The target is an RNA 2-O ribose methyltransferase substrate binding domain-containing protein from Bacillota.

Target sequence: MKSINYPEKTINKLESSIISSRNNEKLKYLRKLRTKSFRDSENLFYTEGTKLFSEALQSNLVFRQIFLTNEWYASQNDDTKDSIAFLTTIGVSVFMVDTEIFNSISTLHQSEGIICIIRKIEFKQTDYTSYIFLDDVQDPYNVGTIIRTADAAGIDCVITSMKTADIYNEKVLRGSMGSVFHIPVHQVASLPEYALTLKKSNVKIIGTSLNGESLWQRQPINKPFGIVMGNESQGMTLEMAELCDILLKIPILGSAESLNVSTAAGIIMYDILRDNYLTE

Starting minibinder: MEKAKAYPAEISYKGLKIDIKEVKFIKDGKIYISDVIVEYKGKKYKGNASISQDLDGEIAYVLELEEPDGEIVKIPLSWEVVLKFASNLEIE

Here is the predicted structure of the unmutated complex.
């Protein structure tokens, strides 16, 4: 029994006050959210694109503002239009933006016509049995890919050091394809202190080293465990390396000098998790 | 303040049931519903309710119900429930 006029009434209001200047205060505010410090002070982040909008809705995230183009809205199905109308009704500020202006503020190579400002996610700590530690992983693409892979593999959580790229960086969000909304990610002040606490609770800490045991000739590794992924250039910090119970290497049989850290993370995650899956 | 109408409906989703006869009005980003019956986690609640986004809490969408004795019950809503409600709402 959907109201015939409900989405139409919403869109008519939006069309009556289109944002048409890059200097509009709402767009200035949005651009400030590109920095970590402003995101932290406001407890907000933003997403761009239809995929992340849908993932955020389905994850029950708290929307604060939405910026959209008429072209994007017109291309959406009825469920999406109802979603926009409902969000407007419960007090989310929705703004229609001129397409040329929207494209000028988009960080995407090809703009999709939607940007959302969303409250940061608070994940409650629970009993975890599998961890990925990101030890100063600084390339946002690598962080996003590792988070996506951890989510797909069924890793319980991701723990990040202070120098690891911020998970609310737009490149991390995009690279994760919505996984940052599903899998718990906790940033900690000291990754070594966090890992040491877990080690005292019998969590095996696993790292990589050129002098490590071959991934294919190792002993089985049972939960609970934590896998450390280090900086792209420098590897693990010395403190984290000293905490590892097990050091592994991925055999490189060709001429490559090394693997991308996100690729290495995926290989190690699935190889170790296979131990736990195949035993029963 | 906007006036709105919801057609009589029973919304069911994963153990949550909400019986709605009419929406009174919309004010300050809240949708006010009178005489609501909600079944949630095996309990029934009756009273006047509002649906809103919980901007300061951990729960994105919440139904707040005031029972006749003045007790406030907060019931989290998934987006699926919210969408079913939205499709039954008419803004005047």
């Amino acid at each position: 029994m959907k109201s015939i006029n409900y989405p139409e009434k919403t869109i008519n209001k939006l069309e009556s006050s289109i944002i048409s200047s890059r200097n509009n205060e709402k767009l200035k505010y949005l651009r400030k959210l590109r920095t970590k410090s402003f995101r932290d002070s406001e407890n907000l982040f933003y997403t761009e694109g239809t995929k992340l909008f849908s993932e955020a809705l389905q994850s029950n995230l708290v929307f604060r503002q939405i910026f959209l183009t008429n072209e994007w809205y017109a291309s959406q199905n009825d469920d999406t239009k109802d979603s926009i109308a409902f969000l407007t009704t419960i007090g989310v500020s929705v703004f229609m933006v001129d397409t040329e202006i929207f494209n000028s503020i988009s960080t995407l190579h090809q703009s999709e016509g939607i940007i959302c400002i969303i409250r940061k996610i608070e994940f409650k700590q629970t009993d975890y049995t599998s961890y990925i530690f990101l030890d100063d992983v600084q390339d946002p693409y690598n962080v996003g890919t590792i988070i996506r892979t951890a989510d797909a593999a069924g890793i319980d959580c991701v723990i990040t050091s202070m120098k690891t790229a911020d998970i609310y960086n737009e490149k991390v969000l995009r690279g994760s394809m919505g996984s940052v909304f599903h899998i718990p990610v906790h940033q900690v002040a000291s990754l070594p202190e966090y890992a040491l606490t877990l080690k005292k609770s019998n969590v095996k800490i696993i790292g990589t080293s050129l002098n490590g045991e071959s991934l294919w000739q190792r002993q089985p590794i049972n939960k609970p465990f934590g896998i450390v992924m280090g900086n792209e250039s420098q590897g693990m910090t010395l403190e984290m390396a000293e905490l590892c119970d097990i050091l592994l290497k991925i055999p490189i049989l060709g001429s490559a000098e090394s693997l991308n850290v996100s690729t290495a993370a995926g290989i190690i995650m699935y190889d170790i998790l296979r131990d736990n899956y195949l035993t029963e | 303040m906007e006036k709105a109408k919801a057609y009589p409906a029973e919304i069911s989703y994963k153990g949550l049931k909400i019986d709605i006869k009419e929406v009174k009005f919309i004010k300050d980003g809240k949708i006010y519903i009178s005489d609501v019956i909600v079944e949630y986690k095996g309990k029934k609640y009756k009273g006047n309710a509002s649906i809103s986004q919980d901007l300061d809490g951990e729960i994105a969408y919440v139904l707040e119900l005031e029972e006749p004795d003045g007790e406030i019950v907060k019931i989290p809503l998934s987006w699926e429930v919210v969408l079913k409600f939205a499709s039954n709402l008419e803004i005047e």

All structures here are computed, and whether a change helps or hurts binding is likewise a prediction that no measurement has confirmed.

The first mutant pairs p.Ala60Leu with p.Ser87Leu. In the starting design, which is the initial baseline, the binder's loop residue Ala60 sits against target Asn60, Leu61 and Val62, while Ser87, on the binder's helix, rests on target Lys2. The pair is predicted to bind much more weakly and is dropped. The mutant has no reliable docked structure to inspect. Leucine may be too bulky for the spot alanine fills against the target loop, or it may suit position 87 poorly, but the two effects cannot be separated.

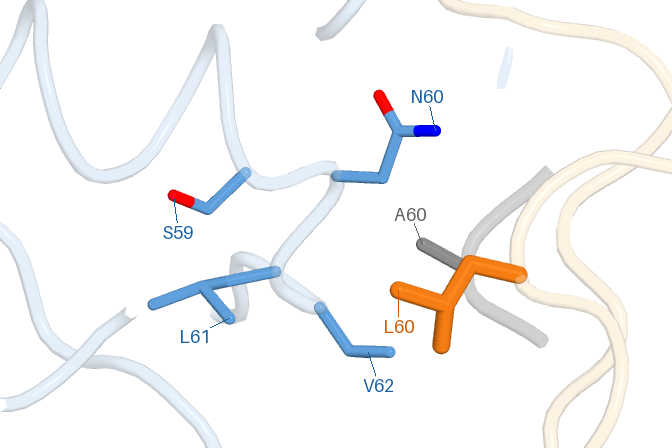
The p.Ala60Leu swap beside target Ser59, Asn60, Leu61 and Val62, with the old side chain in gray, the new one in orange and target residues in blue. The close-ups each come from a single predicted structure, whose polar contacts are dashed; the text counts only contacts that most of the models share.

Next is p.Tyr61Gly, at a binder loop position where the tyrosine lies against Leu87 and Ile90 of a target helix. This mutant ranks far lower, so the tyrosine stays. No convincing complex emerges with glycine. The ring probably covers those two hydrophobic side chains, and removing it would both uncover them and make the binder loop more flexible.

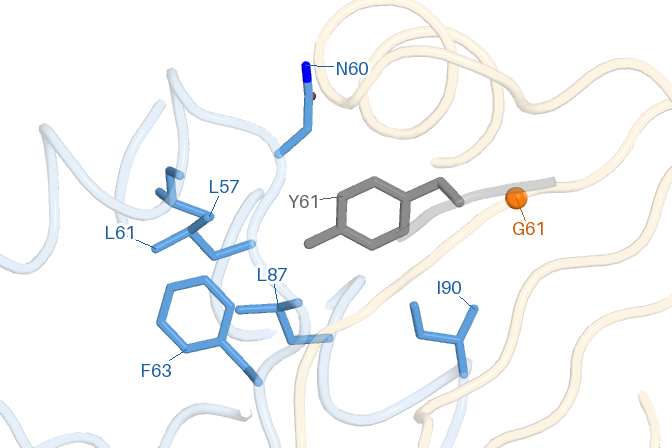
The p.Tyr61Gly swap, overlaid on the baseline's pose, with target Leu57, Asn60, Leu61, Phe63, Leu87 and Ile90.

In the mutant with p.Ile37Thr and p.Gln53Lys, the binder's strand residue Ile37 has no lasting contact with the target. Its loop residue Gln53 hydrogen-bonds to the backbone of target Phe63 and leans on Ile90. The combination is expected to reduce affinity, and neither swap is kept. Its placement on the target is uncertain. Lysine may fail to reproduce the amide's hydrogen bond while bringing a charge next to an isoleucine, though threonine at 37 could also be weakening the binder's own fold.

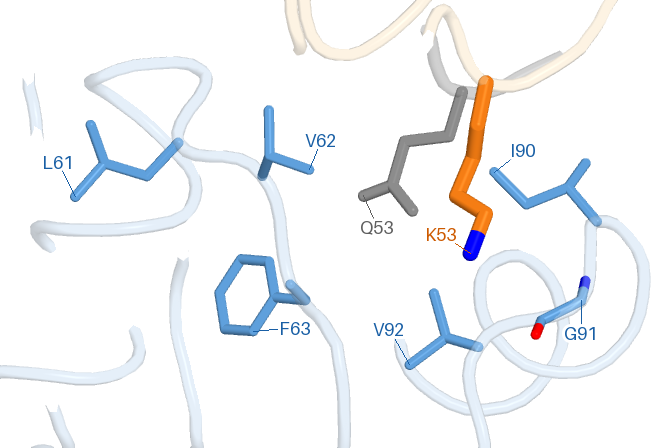
The p.Gln53Lys swap near target Leu61, Val62, Phe63 and Ile90.

With p.Gly29Glu, a side chain is added to a binder loop that only grazes target Thr89, Ile90 and Gly91. Predicted affinity is essentially unchanged, and the baseline keeps its glycine. The glutamate does settle against Ile90 and Gly91, and binder Ile51 picks up target Phe86, but the hydrogen bond from binder Gln53 to target Phe63 disappears. The gains and the loss may simply cancel.

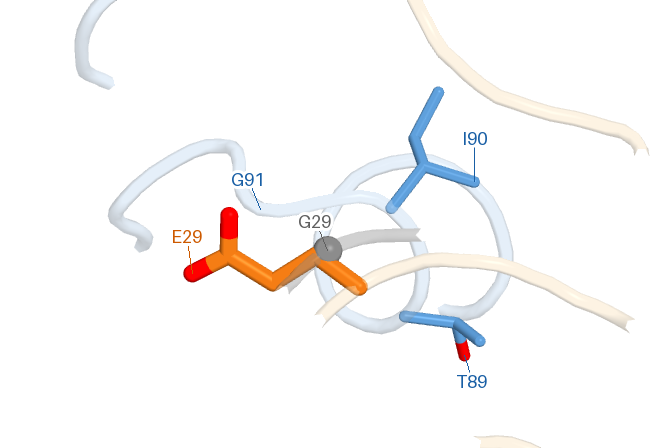
The p.Gly29Glu swap beside target Thr89, Ile90 and Gly91.

The swap p.Glu64Ser falls on a binder strand, where the glutamate makes no consistent contact with the target. This mutant is predicted to bind more tightly and becomes the baseline. Serine makes no consistent contact either, so the interface does not explain the gain. An indirect effect of removing a negative charge is one possibility.

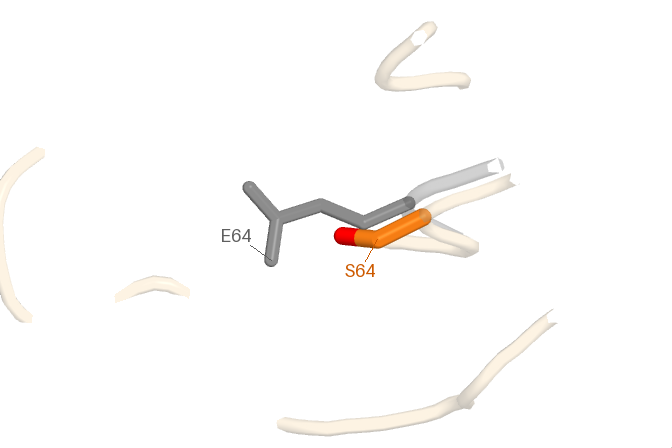
The p.Glu64Ser swap, with no target residue close enough to be drawn.

On that background comes p.Glu58Asn. The binder's Glu58 is in a loop, close to the like charge of target Glu122. A large drop in affinity is expected, and the swap is discarded. No trustworthy pose is available for the asparagine version. Removing an apparent repulsion sounds helpful, but this part of the target also carries positive residues, including Arg119 and Lys124, the latter a salt-bridge partner of Glu58 in the starting design. The glutamate's charge or length may be worth more than the repulsion costs.

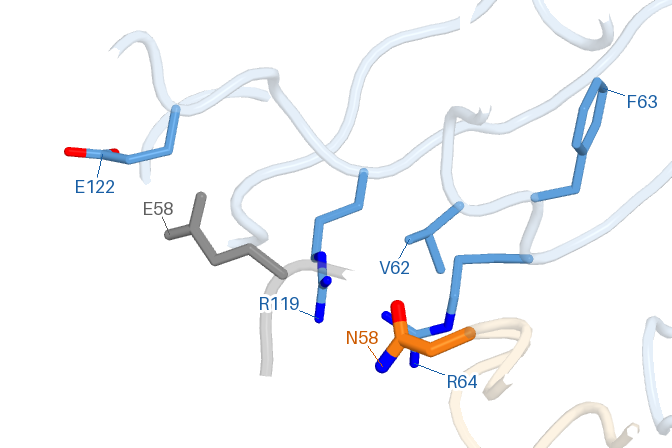
The p.Glu58Asn swap, overlaid on the baseline's pose, with target Val62, Arg64, Arg119 and Glu122.

Another mutant combines p.Gly29Ser and p.Ser87Lys. Binder Gly29 still just brushes target Thr89, Ile90 and Gly91, and in the current baseline binder Ser87 makes only a glancing contact with target Asp82. Together the swaps are expected to enhance affinity, and both are carried forward. Ser29 now rests on target Ile90, while Lys87 forms salt bridges with target Asp79 and Asp82. A long, positive side chain is a natural match for two aspartates on neighboring turns of a helix. That makes lysine an appealing explanation, especially as added contact at 29 brought no net benefit with glutamate, but neither swap is tested alone.

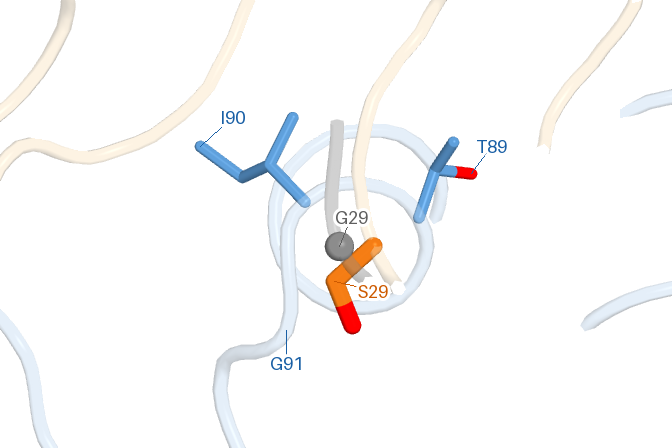
The p.Gly29Ser swap beside target Thr89, Ile90 and Gly91.

In p.Lys46Ser, the residue replaced is a binder strand lysine with no stable target partner. The mutant ranks about level with the baseline and is not adopted. Serine also stays clear of the target, which suggests that this position has little bearing on the interface.

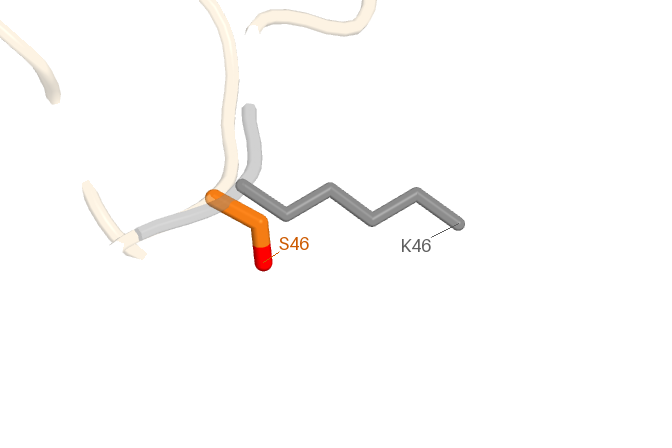
The p.Lys46Ser swap, with no target residue near enough to show.

Two neighbors on the same binder strand change in p.Ile51Gln and p.Ser52Gly. Ile51 lightly touches target Phe86 and Ile90, and Ser52 skims Ile90. Binding is predicted to be far weaker, so both original residues remain. The mutant cannot be placed on the target with confidence, and such faint contacts hardly account for so large a loss. Glutamine brings a polar group toward a hydrophobic patch, and glycine tends to destabilize strands, so either could disturb the segment leading into binder Gln53.

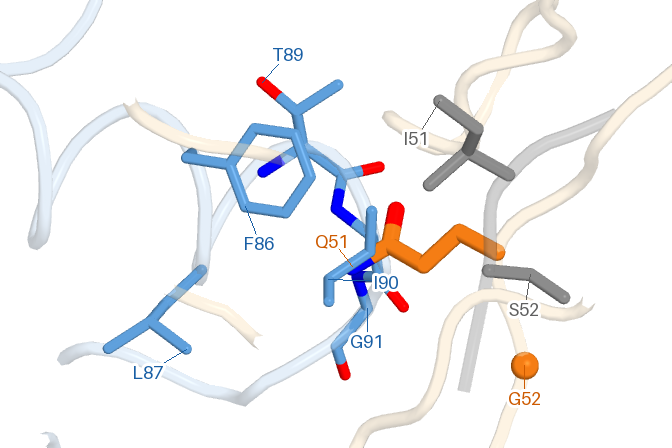
The p.Ile51Gln and p.Ser52Gly swaps, overlaid on the baseline's pose, with target Phe86, Leu87, Thr89 and Ile90.

The binder's helix is the site of p.Ala86Arg and p.Asn88Glu. Ala86 is tucked against target Phe86, whereas Asn88 has no regular contact. This mutant ranks lower and is set aside. Arg86 makes salt bridges to target Asp79 and Asp82, lies along Asp82 and hydrogen-bonds to Ser83, but it gives up the alanine's contact with Phe86. Binder Phe85 also loses target Phe86, binder Leu83 loses Asp79, and binder Tyr61 trades Leu87 for Asn60. The new polar contacts may not repay the disturbed packing, particularly when the baseline's Lys87 already serves those aspartates. Glu88 touches nothing steadily, yet it could share the blame.

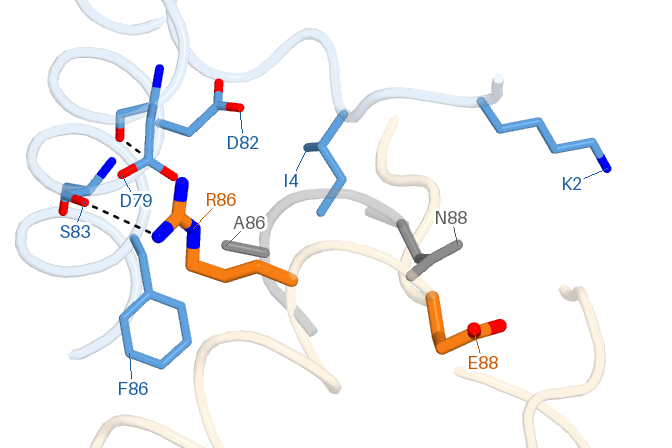
The p.Ala86Arg and p.Asn88Glu swaps with target Lys2, Asp79, Asp82, Ser83 and Phe86.

The swap p.Glu58Asn now appears on the baseline containing Ser29 and Lys87, where binder Glu58 only lightly contacts target Val62, Arg119 and Glu122. It is predicted to bind much more weakly here too, and is rejected. Once more there is no dependable pose. Seeing the same result on two backgrounds strengthens the case for glutamate, although its sparse contacts leave the reason open.

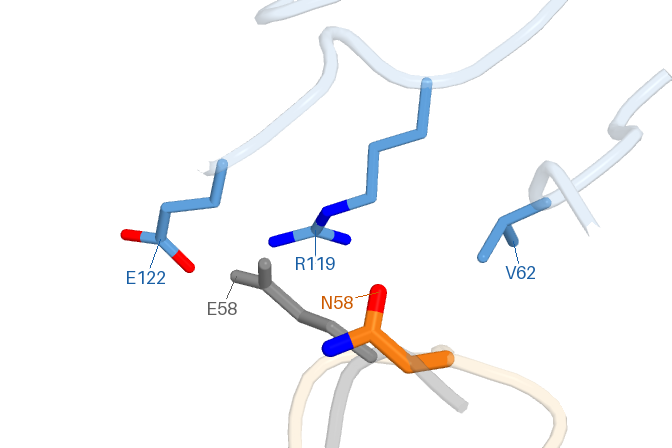
The p.Glu58Asn swap near target Val62, Arg119 and Glu122.

Two binder leucines are replaced in p.Leu83Met and p.Leu89Arg. Leu83, on the helix, sits against target Asp79, and Leu89, in the C-terminal strand, lies on target Tyr6. The pair is expected to reduce affinity sharply, and the baseline stands. Met83 merely grazes Asp79, Asp82 and Ser83, and Arg89 has no lasting target contact. Binder Ile91 also comes off Tyr6 and binder Phe85 leaves target Phe86, although binder Tyr61 gains Asn60. Losing both hydrophobic partners of Tyr6 is a plausible cause, but the methionine may contribute as well.

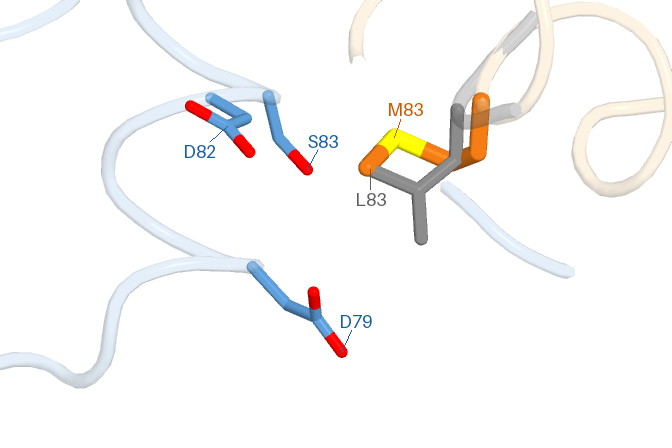
The p.Leu83Met swap beside target Asp79, Asp82 and Ser83.

With p.Asn88Asp, an amide on the binder's helix becomes an acid of nearly the same shape, at a position without a steady target contact. The mutant ranks lower, so asparagine is retained. Aspartate finds no steady partner either, and direct contacts offer no explanation. Both acids tried at 88 occur in mutants with weaker predicted binding, which may mean that negative charge is unfavorable near the end of this helix, or near the target's aspartates.

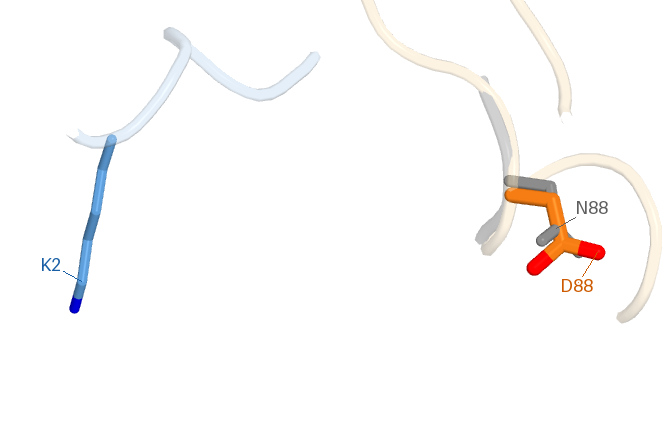
The p.Asn88Asp swap with target Lys2.

The swaps p.Phe25Gly and p.Ser78Asp come together. Binder Phe25 is a strand residue with no persistent target contact, and Ser78, in the loop just before the binder's helix, only brushes target Asn60. This mutant is predicted to bind more tightly and takes over as the baseline. Asp78 hydrogen-bonds to Asn60, binder Tyr61 also packs against that residue, and the backbone of binder Glu92 regains a hydrogen bond to target Lys9. Gly25 remains out of contact. A carboxylate is a good acceptor for an asparagine's amide, so Asp78 offers the more direct explanation, though an indirect contribution from Gly25 cannot be excluded.

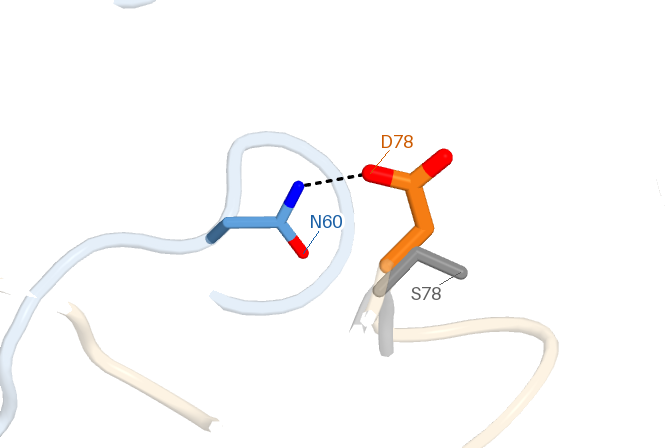
The p.Ser78Asp swap beside target Asn60.

That mutant is the best design overall. It carries p.Phe25Gly, p.Gly29Ser, p.Glu64Ser, p.Ser78Asp and p.Ser87Lys, ranks far higher than the starting design, and has a confidently predicted interface.

Final sequence: MEKAKAYPAEISYKGLKIDIKEVKGIKDSKIYISDVIVEYKGKKYKGNASISQDLDGEIAYVLSLEEPDGEIVKIPLDWEVVLKFAKNLEIE

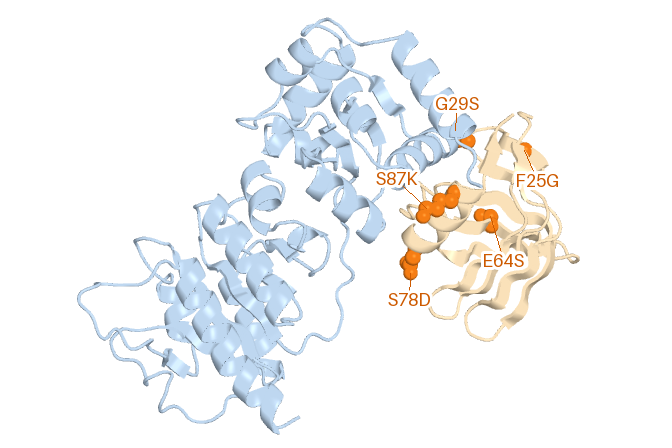
The whole final complex, with the target in pale blue, the binder in pale orange and side chains that differ from the start as orange spheres.

For this target, the predictions favor hydrophobic cover over the helix bearing Phe86, Leu87, Thr89 and Ile90. The binder supplies it through Tyr61, along with Ile26, Ile31, Trp79, Val82, Phe85 and a small Ala86. Of these, only Tyr61 is probed alone, and the case for the others rests mainly on their modelled contacts. Binder Leu89 and Ile91 provide a second hydrophobic contact at target Tyr6.

Around that center, the favored design has a small residue at binder position 60, Gln53 bonding to the backbone of target Phe63, and glutamate at 58 near target Arg119. It also places an acceptor at 78 for target Asn60 and a positive side chain at 87 for target Asp79, each introduced alongside another swap, and it has serine at 64 for reasons the contacts do not reveal. The predictions argue against stripping the ring from 61, putting asparagine at 58 or placing an acid at 88. Less directly, they disfavor loosening the strand at 51 and 52, and replacing the nonpolar residues at 86 and 89 with arginine, even where new salt bridges form.